# Shaping a minibinder against a SnoaL-like domain

A phenylalanine sits on a loop of the target, a SnoaL-like domain-containing protein, where its ring forms part of a hydrophobic patch bordered by charged side chains. A helical minibinder of 69 residues lies across this patch, mainly through its second helix.

Target sequence: MPDRDIVEAFAKRLENGDFVGAIEQFYMPDAATYENNAAPTVGRDKLADKERGVLAAFKQVTAVRLGSSLIDGDIVASRWKFSFTNAEGVTRTLEEVAWQTWRGNEIIEERFFYDPKQLGR

Starting binder sequence: SEKEFLEKLDKKAKDVEEKIRSGEIKTIEEAKRHHAEIDKIIFLYIFDEKKAKALSQKIFNRLLNVLNQ

Predicted complex (target, then binder):
Amino acid sequence: MPDRDIVEAFAKRLENGDFVGAIEQFYMPDAATYENNAAPTVGRDKLADKERGVLAAFKQVTAVRLGSSLIDGDIVASRWKFSFTNAEGVTRTLEEVAWQTWRGNEIIEERFFYDPKQLGR
Amino acid sequence: SEKEFLEKLDKKAKDVEEKIRSGEIKTIEEAKRHHAEIDKIIFLYIFDEKKAKALSQKIFNRLLNVLNQ
Repeated sequence: MPDRDIVEAFAKRLENGDFVGAIEQFYMPDAATYENNAAPTVGRDKLADKERGVLAAFKQVTAVRLGSSLIDGDIVASRWKFSFTNAEGVTRTLEEVAWQTWRGNEIIEERFFYDPKQLGR
Repeated sequence: SEKEFLEKLDKKAKDVEEKIRSGEIKTIEEAKRHHAEIDKIIFLYIFDEKKAKALSQKIFNRLLNVLNQ
């Protein structure tokens, strides 16, 4: 069961814009991450590389947690609003639920749930 | 600029193509996972849905061509 202080530190890292640092500090080396029901990205290093690619494509990426994280045993659920600003200064937002399984104070599995219509689908 | 975005996107697609050629990516399922990452970036960046869809499909077809070689 993760400590609430550690879950809060993770959330603060994202809200400060250090997405790669959060992955490197809070995810287990073999962590798996899913987008809805798509096949996972497996491995902390692969997830960090994926995130670097996202950050490189946009002028700015920000995250705001919507409300408090819910912790039940090893499960942490949080609601997030991400904002992606392109090079022309136009911003698109994506609201997601992050459903995480923690092993102690590290994340071993994470699934993002969101409505694809937010991406124009 | 959008031109710079398209250049970065092309570079990212070429990196995936090289992984297919080297044998690091061997299956259509692995290629689909990489395409899904590119697809999400396209749809977050380009607001014109027809344009985003066409670009995403073009990149997917590129990856399939290399995979089938």

However plausible they look, the structures and binding effects described here are predictions, and none has been measured. Each trial makes two replacements in the parent, the best design so far.

## Helix 2 and the edges of the site

The first trial combines K40Y and F43Q. In the parent, binder Lys40 forms salt bridges with target Glu35 and Glu96. Binder Phe43 rests against target Leu119 and Arg121, and its backbone hydrogen-bonds to Arg92.

By the model, the variant is less likely to bind, so the parent stays. No reliable placement on the target emerges, leaving the new contacts unknown. Losing a positive charge beside acidic residues could be costly, as could exchanging a hydrophobic ring for a polar amide.

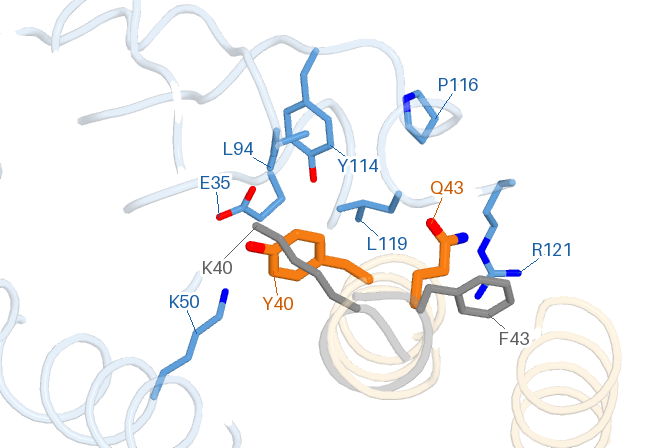
K40Y and F43Q, with old side chains in gray, new ones in orange, and target residues including Glu35, Leu119 and Arg121 in blue. Only one of the repeated predictions is pictured each time, with dashes for its possible hydrogen bonds; a bond that most other predictions lack is treated as absent in the text.

Next come R33Y and I41Y. Binder Arg33 hydrogen-bonds to target Thr41, while binder Ile41 nestles against target Val54 and Phe58.

This pair leaves the design less likely to bind in the model and is dropped. Again the binder cannot be placed with confidence. Tyrosine may be too bulky for the space isoleucine fills, though the change at position 33 could also be responsible.

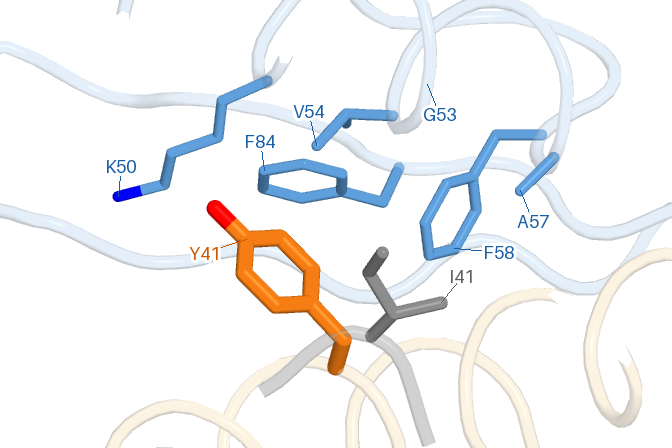
I41Y near target Val54, Ala57, Phe58 and Phe84.

K8F and D39E act on different helices. Binder Lys8, in helix 1, hydrogen-bonds to the backbone of target Ala56, and binder Asp39, in helix 2, pairs with the charge of target Arg121.

The model rates this design more likely to bind, and it becomes the parent. Phe8 lies over target Ala56 and Ala57, while Glu39 keeps the salt bridge. Small alanine side chains leave a flat surface that plausibly suits a ring, but glutamate's longer reach may contribute too.

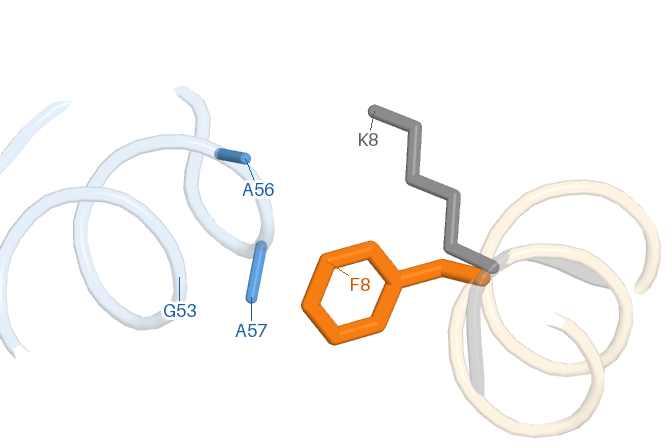
K8F beside target Gly53, Ala56 and Ala57.

The following trial makes E37I and E49D. Binder Glu37 leans on target Lys50, and binder Glu49, in helix 3, touches target Gly120.

Binding becomes far less likely by the model, and the parent is kept. There is no dependable structure of the complex to inspect. Isoleucine may be a poor fit for a polar spot beside a lysine, and the shorter aspartate may fall short of Gly120.

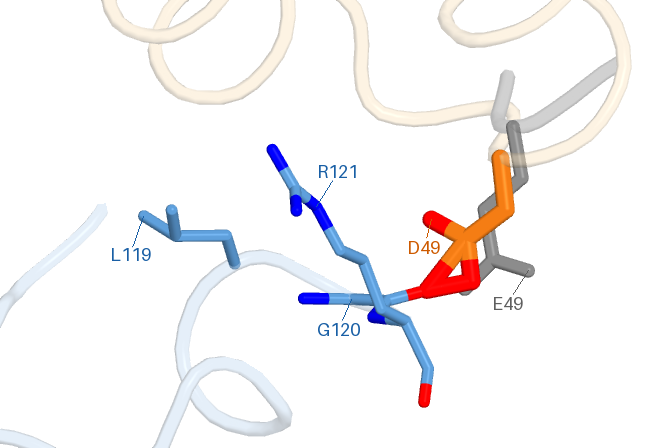
E49D near target Leu119, Gly120 and Arg121.

## Around target Phe58 and Arg92

E37D shortens the binder side chain facing target Lys50, and Y45E accompanies it. Binder Tyr45 lies against target Phe58 and Asn86. It also hydrogen-bonds to Asn86 through its own backbone, and to the backbone of Ala87 through its side chain.

The result is less likely to bind, according to the model, and is set aside. Asp37 makes a salt bridge with Lys50, while Glu45 keeps tyrosine's contacts except the bond to Ala87. A carboxylate is probably a poorer neighbor for Phe58 than an aromatic ring is.

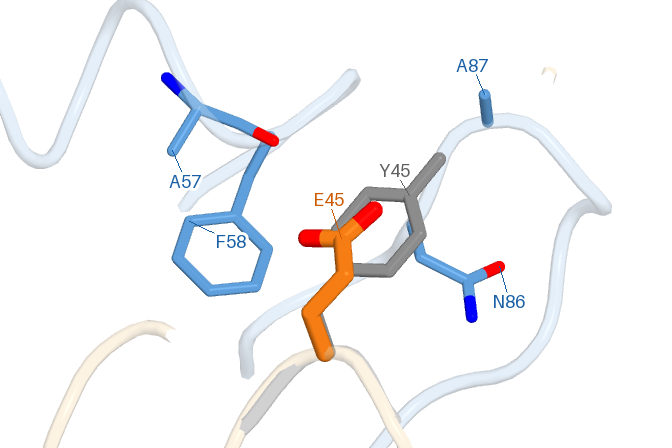
Y45E among target Ala57, Phe58, Asn86 and Ala87.

L44W and Y45S change adjacent residues. Binder Leu44 sits among target Phe58, Phe84, Arg92 and Leu119, beside the spot where Tyr45 covers Phe58 and Asn86.

The model finds this variant far less likely to bind, so neither replacement is kept. The binder shifts, rearranging the contacts of helix 1 and losing the bond from its Arg33 to target Thr41. Trp44 meets target Phe84, Leu94 and Leu119 but leaves Phe58, which Ser45 only grazes. Enlarging one side chain while shrinking its neighbor seems to spoil the fit.

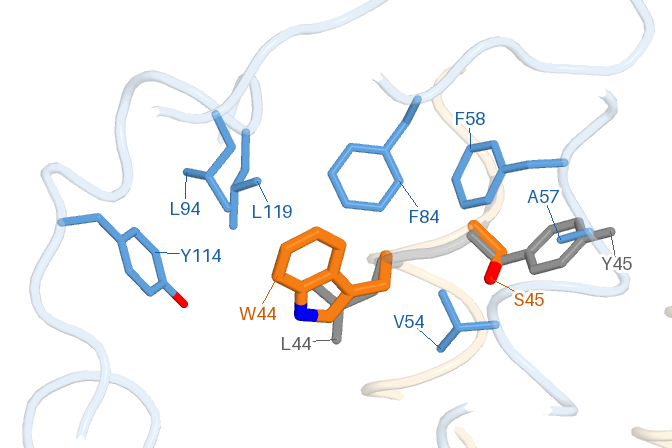
L44W and Y45S near target Phe58, Phe84, Leu94 and Leu119, with the old binder laid onto the new pose.

Another trial pairs E39W with F47P. Binder Glu39 holds the salt bridge to target Arg121, and Phe47, in the loop after helix 2, rests on target Val90 and Arg92.

By the model, this design is more likely to bind, and both replacements carry forward. Trp39 lies along target Leu119 and Arg121 and hydrogen-bonds to the Leu119 backbone. Pro47 keeps the Val90 contact and adds a backbone hydrogen bond to Arg92. Proline may steady the loop, though its effect cannot be separated from tryptophan's. Elsewhere, binder Ser1 bonds to the backbone of target Ala56 and Ala57, Phe8 leaves those alanines, and Arg33 releases target Thr41.

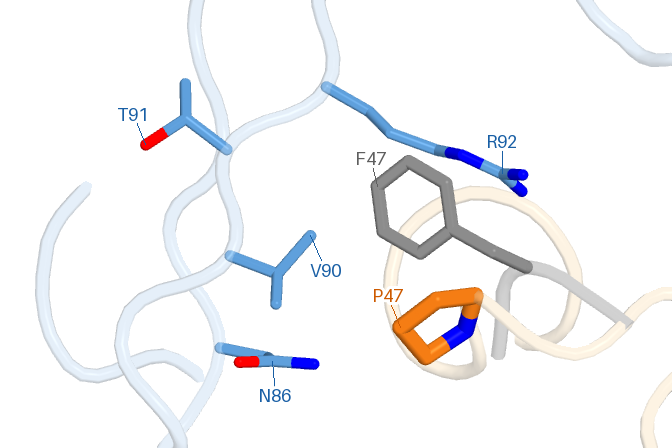
F47P beside target Asn86, Val90, Thr91 and Arg92.

E37Q and Y45F remove a charge and a hydroxyl. In this parent, binder Glu37 has a salt bridge with target Lys50, and Tyr45 still meets target Phe58 and Asn86.

The variant comes out less likely to bind in the model, and the parent stands. Gln37 trades Lys50 for a hydrogen bond to the backbone of target Ala39, while Phe45 preserves tyrosine's contacts. Leaving Lys50 without its acidic partner may be the cost, although a role for the hydroxyl cannot be excluded.

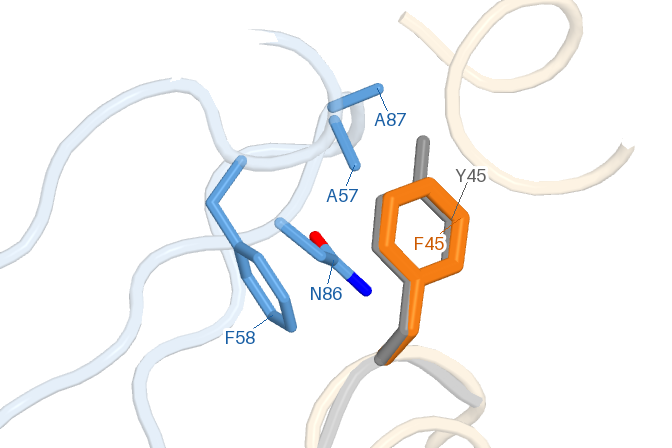
Y45F with target Ala57, Phe58, Asn86 and Ala87.

S1H is then tried with Y45T. Binder Ser1 makes backbone-to-backbone hydrogen bonds with target Ala56 and Ala57, and the Tyr45 ring spans target Phe58 and Asn86.

This design is far less likely to bind, the model indicates, and is discarded. His1 bonds to the backbone of target Ala56 and Phe58 and touches Phe58, Lys59 and Ala87. Thr45 retains the Phe58 contact and the backbone bond but no longer rests against Asn86. One reading is that extra contacts at the chain's tip cannot make up for losing the ring.

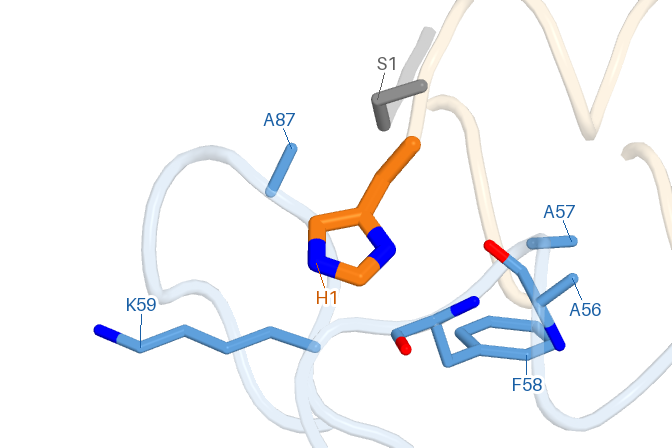
S1H near target Ala56, Phe58, Lys59 and Ala87.

## From target Lys50 across to Leu119

K12E and E37N both concern target Lys50. Binder Lys12 only brushes this like-charged residue, whereas binder Glu37 forms a salt bridge with it.

The model judges the variant more likely to bind, making it the new parent. Glu12 now supplies the salt bridge, and Asn37 hydrogen-bonds to the backbone of target Ala39. Binder Arg33 also settles against Ala39, and Tyr45 against target Ala57. Gln37 reaches the same backbone in an earlier, unfavored variant that lacks Glu12, which suggests that an amide works here when another residue attends to Lys50.

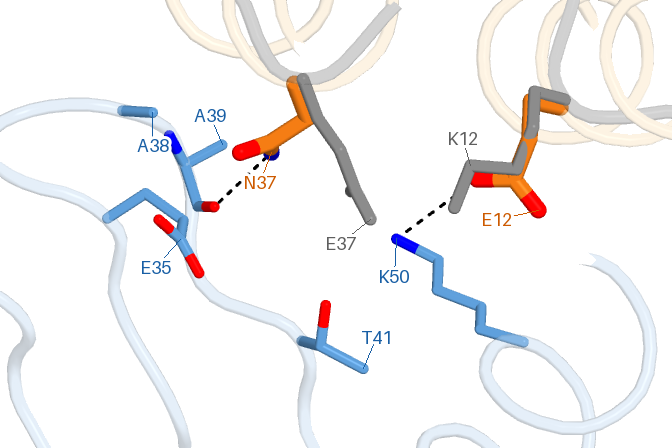
E37N and K12E with target residues including Ala38, Ala39 and Lys50.

The next trial applies E12K and L44V. The first reverses the charge facing target Lys50, and the second shortens the leucine that contacts target Phe58, Phe84 and Leu119.

Together they make binding far less likely by the model, and the parent remains. Lys12 hardly reaches Lys50, so the salt bridge is gone. Val44 keeps leucine's neighbors, but binder Trp39 loses its hydrogen bond to Leu119, and Phe43 no longer lies against target Arg92. Charge mismatch and a less well filled hydrophobic patch may both contribute.

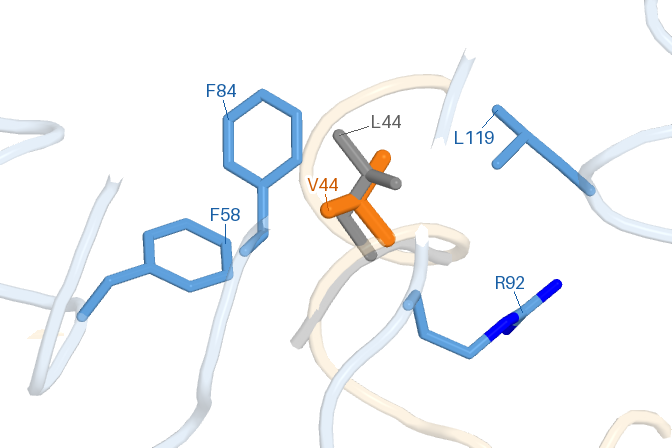
L44V among target Phe58, Phe84, Arg92 and Leu119.

R33Q and A36I lie earlier in helix 2. Binder Arg33 runs along target Ala38 and Ala39, sharing a backbone hydrogen bond with the latter, and binder Ala36 just skims Ala38.

In the model, this variant is less likely to bind, and it is not adopted. Gln33 touches target Asn37 instead of the alanines, and Ile36 makes only glancing contact with target Tyr114 and Leu119. The added bulk apparently does little to offset the lost hold on that loop.

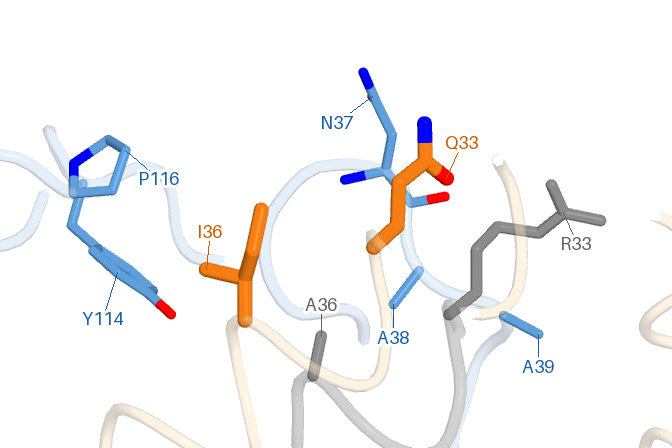
R33Q and A36I near target Asn37, Ala38, Ala39 and Tyr114.

## Helix 1 and the end of helix 2

D15S and I46V alter peripheral positions. Binder Asp15 has no consistent contact with the target, and binder Ile46 scarcely meets target Arg92.

The design is about as likely to bind as the parent, by the model, so the parent is retained. Ser15 also finds no steady partner, while Val46 makes a backbone hydrogen bond to Arg92. Both side chains probably contribute little, and an added bond need not bring a predicted gain.

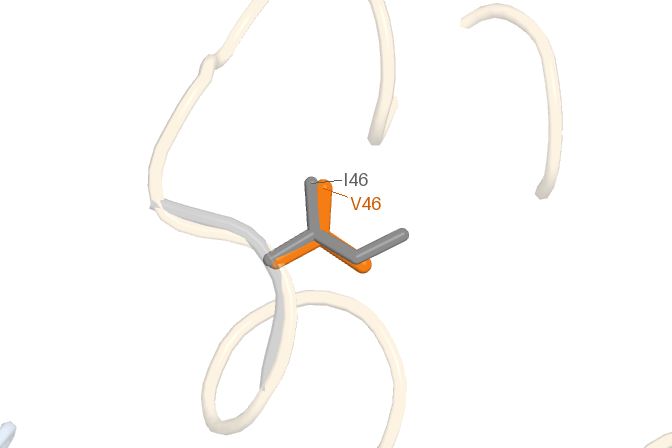
I46V, with no target residue close enough to be drawn.

D15Q changes the same unengaged aspartate, this time alongside L44I. Binder Leu44 is in contact with target Phe58, Phe84 and Leu119.

Here the model makes binding less likely, and the pair is dropped. Gln15 stays unengaged and Ile44 touches the same residues as leucine. As in the valine variant, however, Trp39 loses its bond to target Leu119 and Phe43 lifts from target Arg92. Isoleucine and valine both branch next to the backbone, so shape may matter here as well as hydrophobicity.

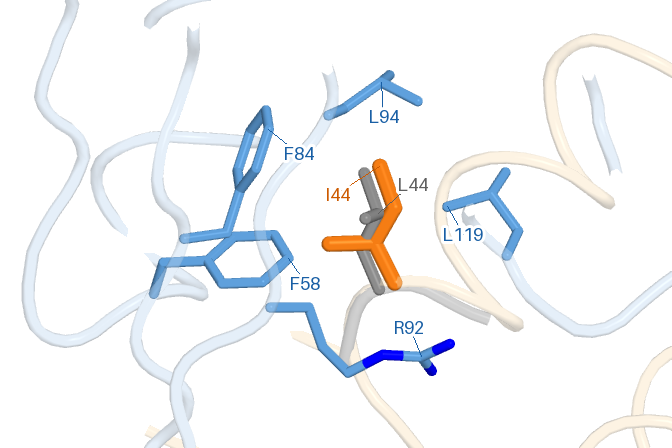
L44I among target Phe58, Phe84, Arg92, Leu94 and Leu119.

K11R is combined with Y45D. Binder Lys11 forms a salt bridge with target Asp49, and Tyr45 lies against target Ala57, Phe58 and Asn86.

The variant is far less likely to bind by the model, which leaves the parent in place. Arg11 loses the salt bridge and only grazes target Gly53. Asp45 keeps its backbone bond but rests on Phe58 alone, and binder Ser1 loses its backbone bonds to the target. The broken ion pair and a small charged group beside Phe58 are both plausible causes.

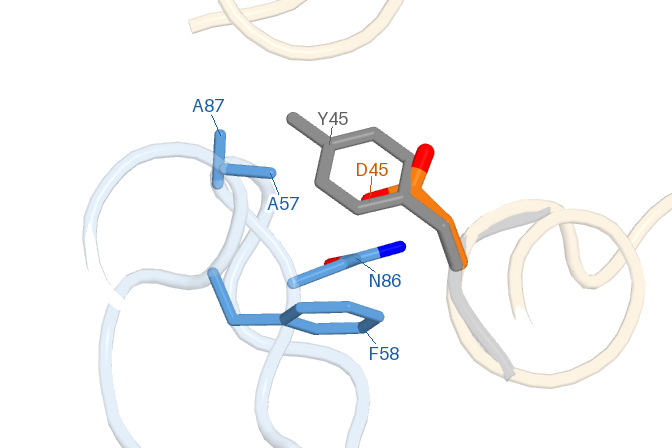
Y45D beside target Ala57, Phe58, Asn86 and Ala87.

E2Y and W39E follow. Binder Glu2 lightly touches target Ala87, while Trp39 covers target Leu119 and Arg121 and bonds to the Leu119 backbone.

The modelled likelihood of binding is essentially unchanged, and the parent is kept. Tyr2 remains marginal, and Glu39 restores the salt bridge with Arg121. Binder Phe43 shifts its contacts to Arg121, while Tyr45 gains hydrogen bonds to the backbone of target Ala57 and Ala87. Arginine offers both a charge and a broad surface, which may explain why either residue serves at position 39.

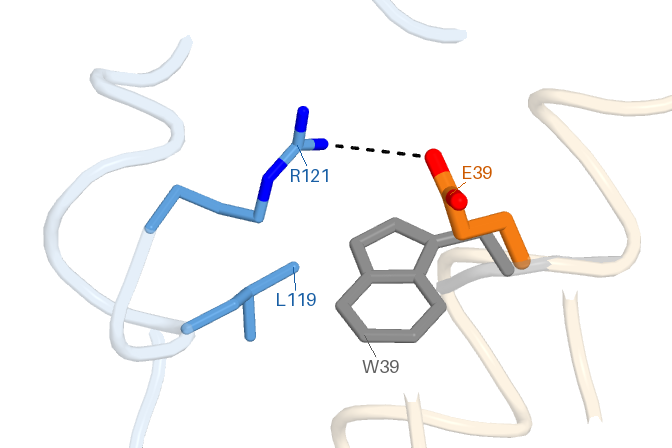
W39E beside target Leu119 and Arg121.

## The interface as a whole

The best design is the parent formed by K12E and E37N. Relative to the start it carries K8F, K12E, E37N, D39W and F47P. By the model it is far more likely to bind than the starting design, and its interface is predicted with confidence.

Final binder sequence: SEKEFLEFLDKEAKDVEEKIRSGEIKTIEEAKRHHANIWKIIFLYIPDEKKAKALSQKIFNRLLNVLNQ

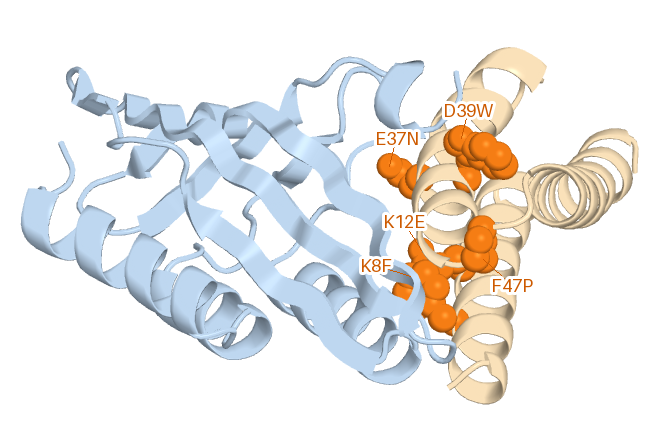
The final complex, with the target in pale blue, the binder in pale orange, and side chains that differ from the start as orange spheres.

Because the replacements come in pairs, preferences at single positions are inferences. The predictions most consistently favor leucine at binder position 44, against target Phe58, Phe84 and Leu119, and tyrosine at 45, across target Ala57, Phe58 and Asn86. Nearby, they favor keeping the ring of Phe43 by target Leu119, and they accommodate proline at 47 by Val90 and Arg92. Position 39 takes tryptophan or glutamate opposite target Arg121. In the best design, binder Phe8 adds a nonpolar face against target Lys50, Gly53 and Val54.

Around this core, the predictions favor complementary charges: binder Lys40 for target Glu35, Lys11 for Asp49, and Glu12 for Lys50. Binder Arg33 and a small amide at 37 hold the target loop at Ala39. The changes to avoid, on these predictions, are small or acidic residues at 45, oversized or beta-branched residues at 44, and any that leave target Lys50 without an acidic partner.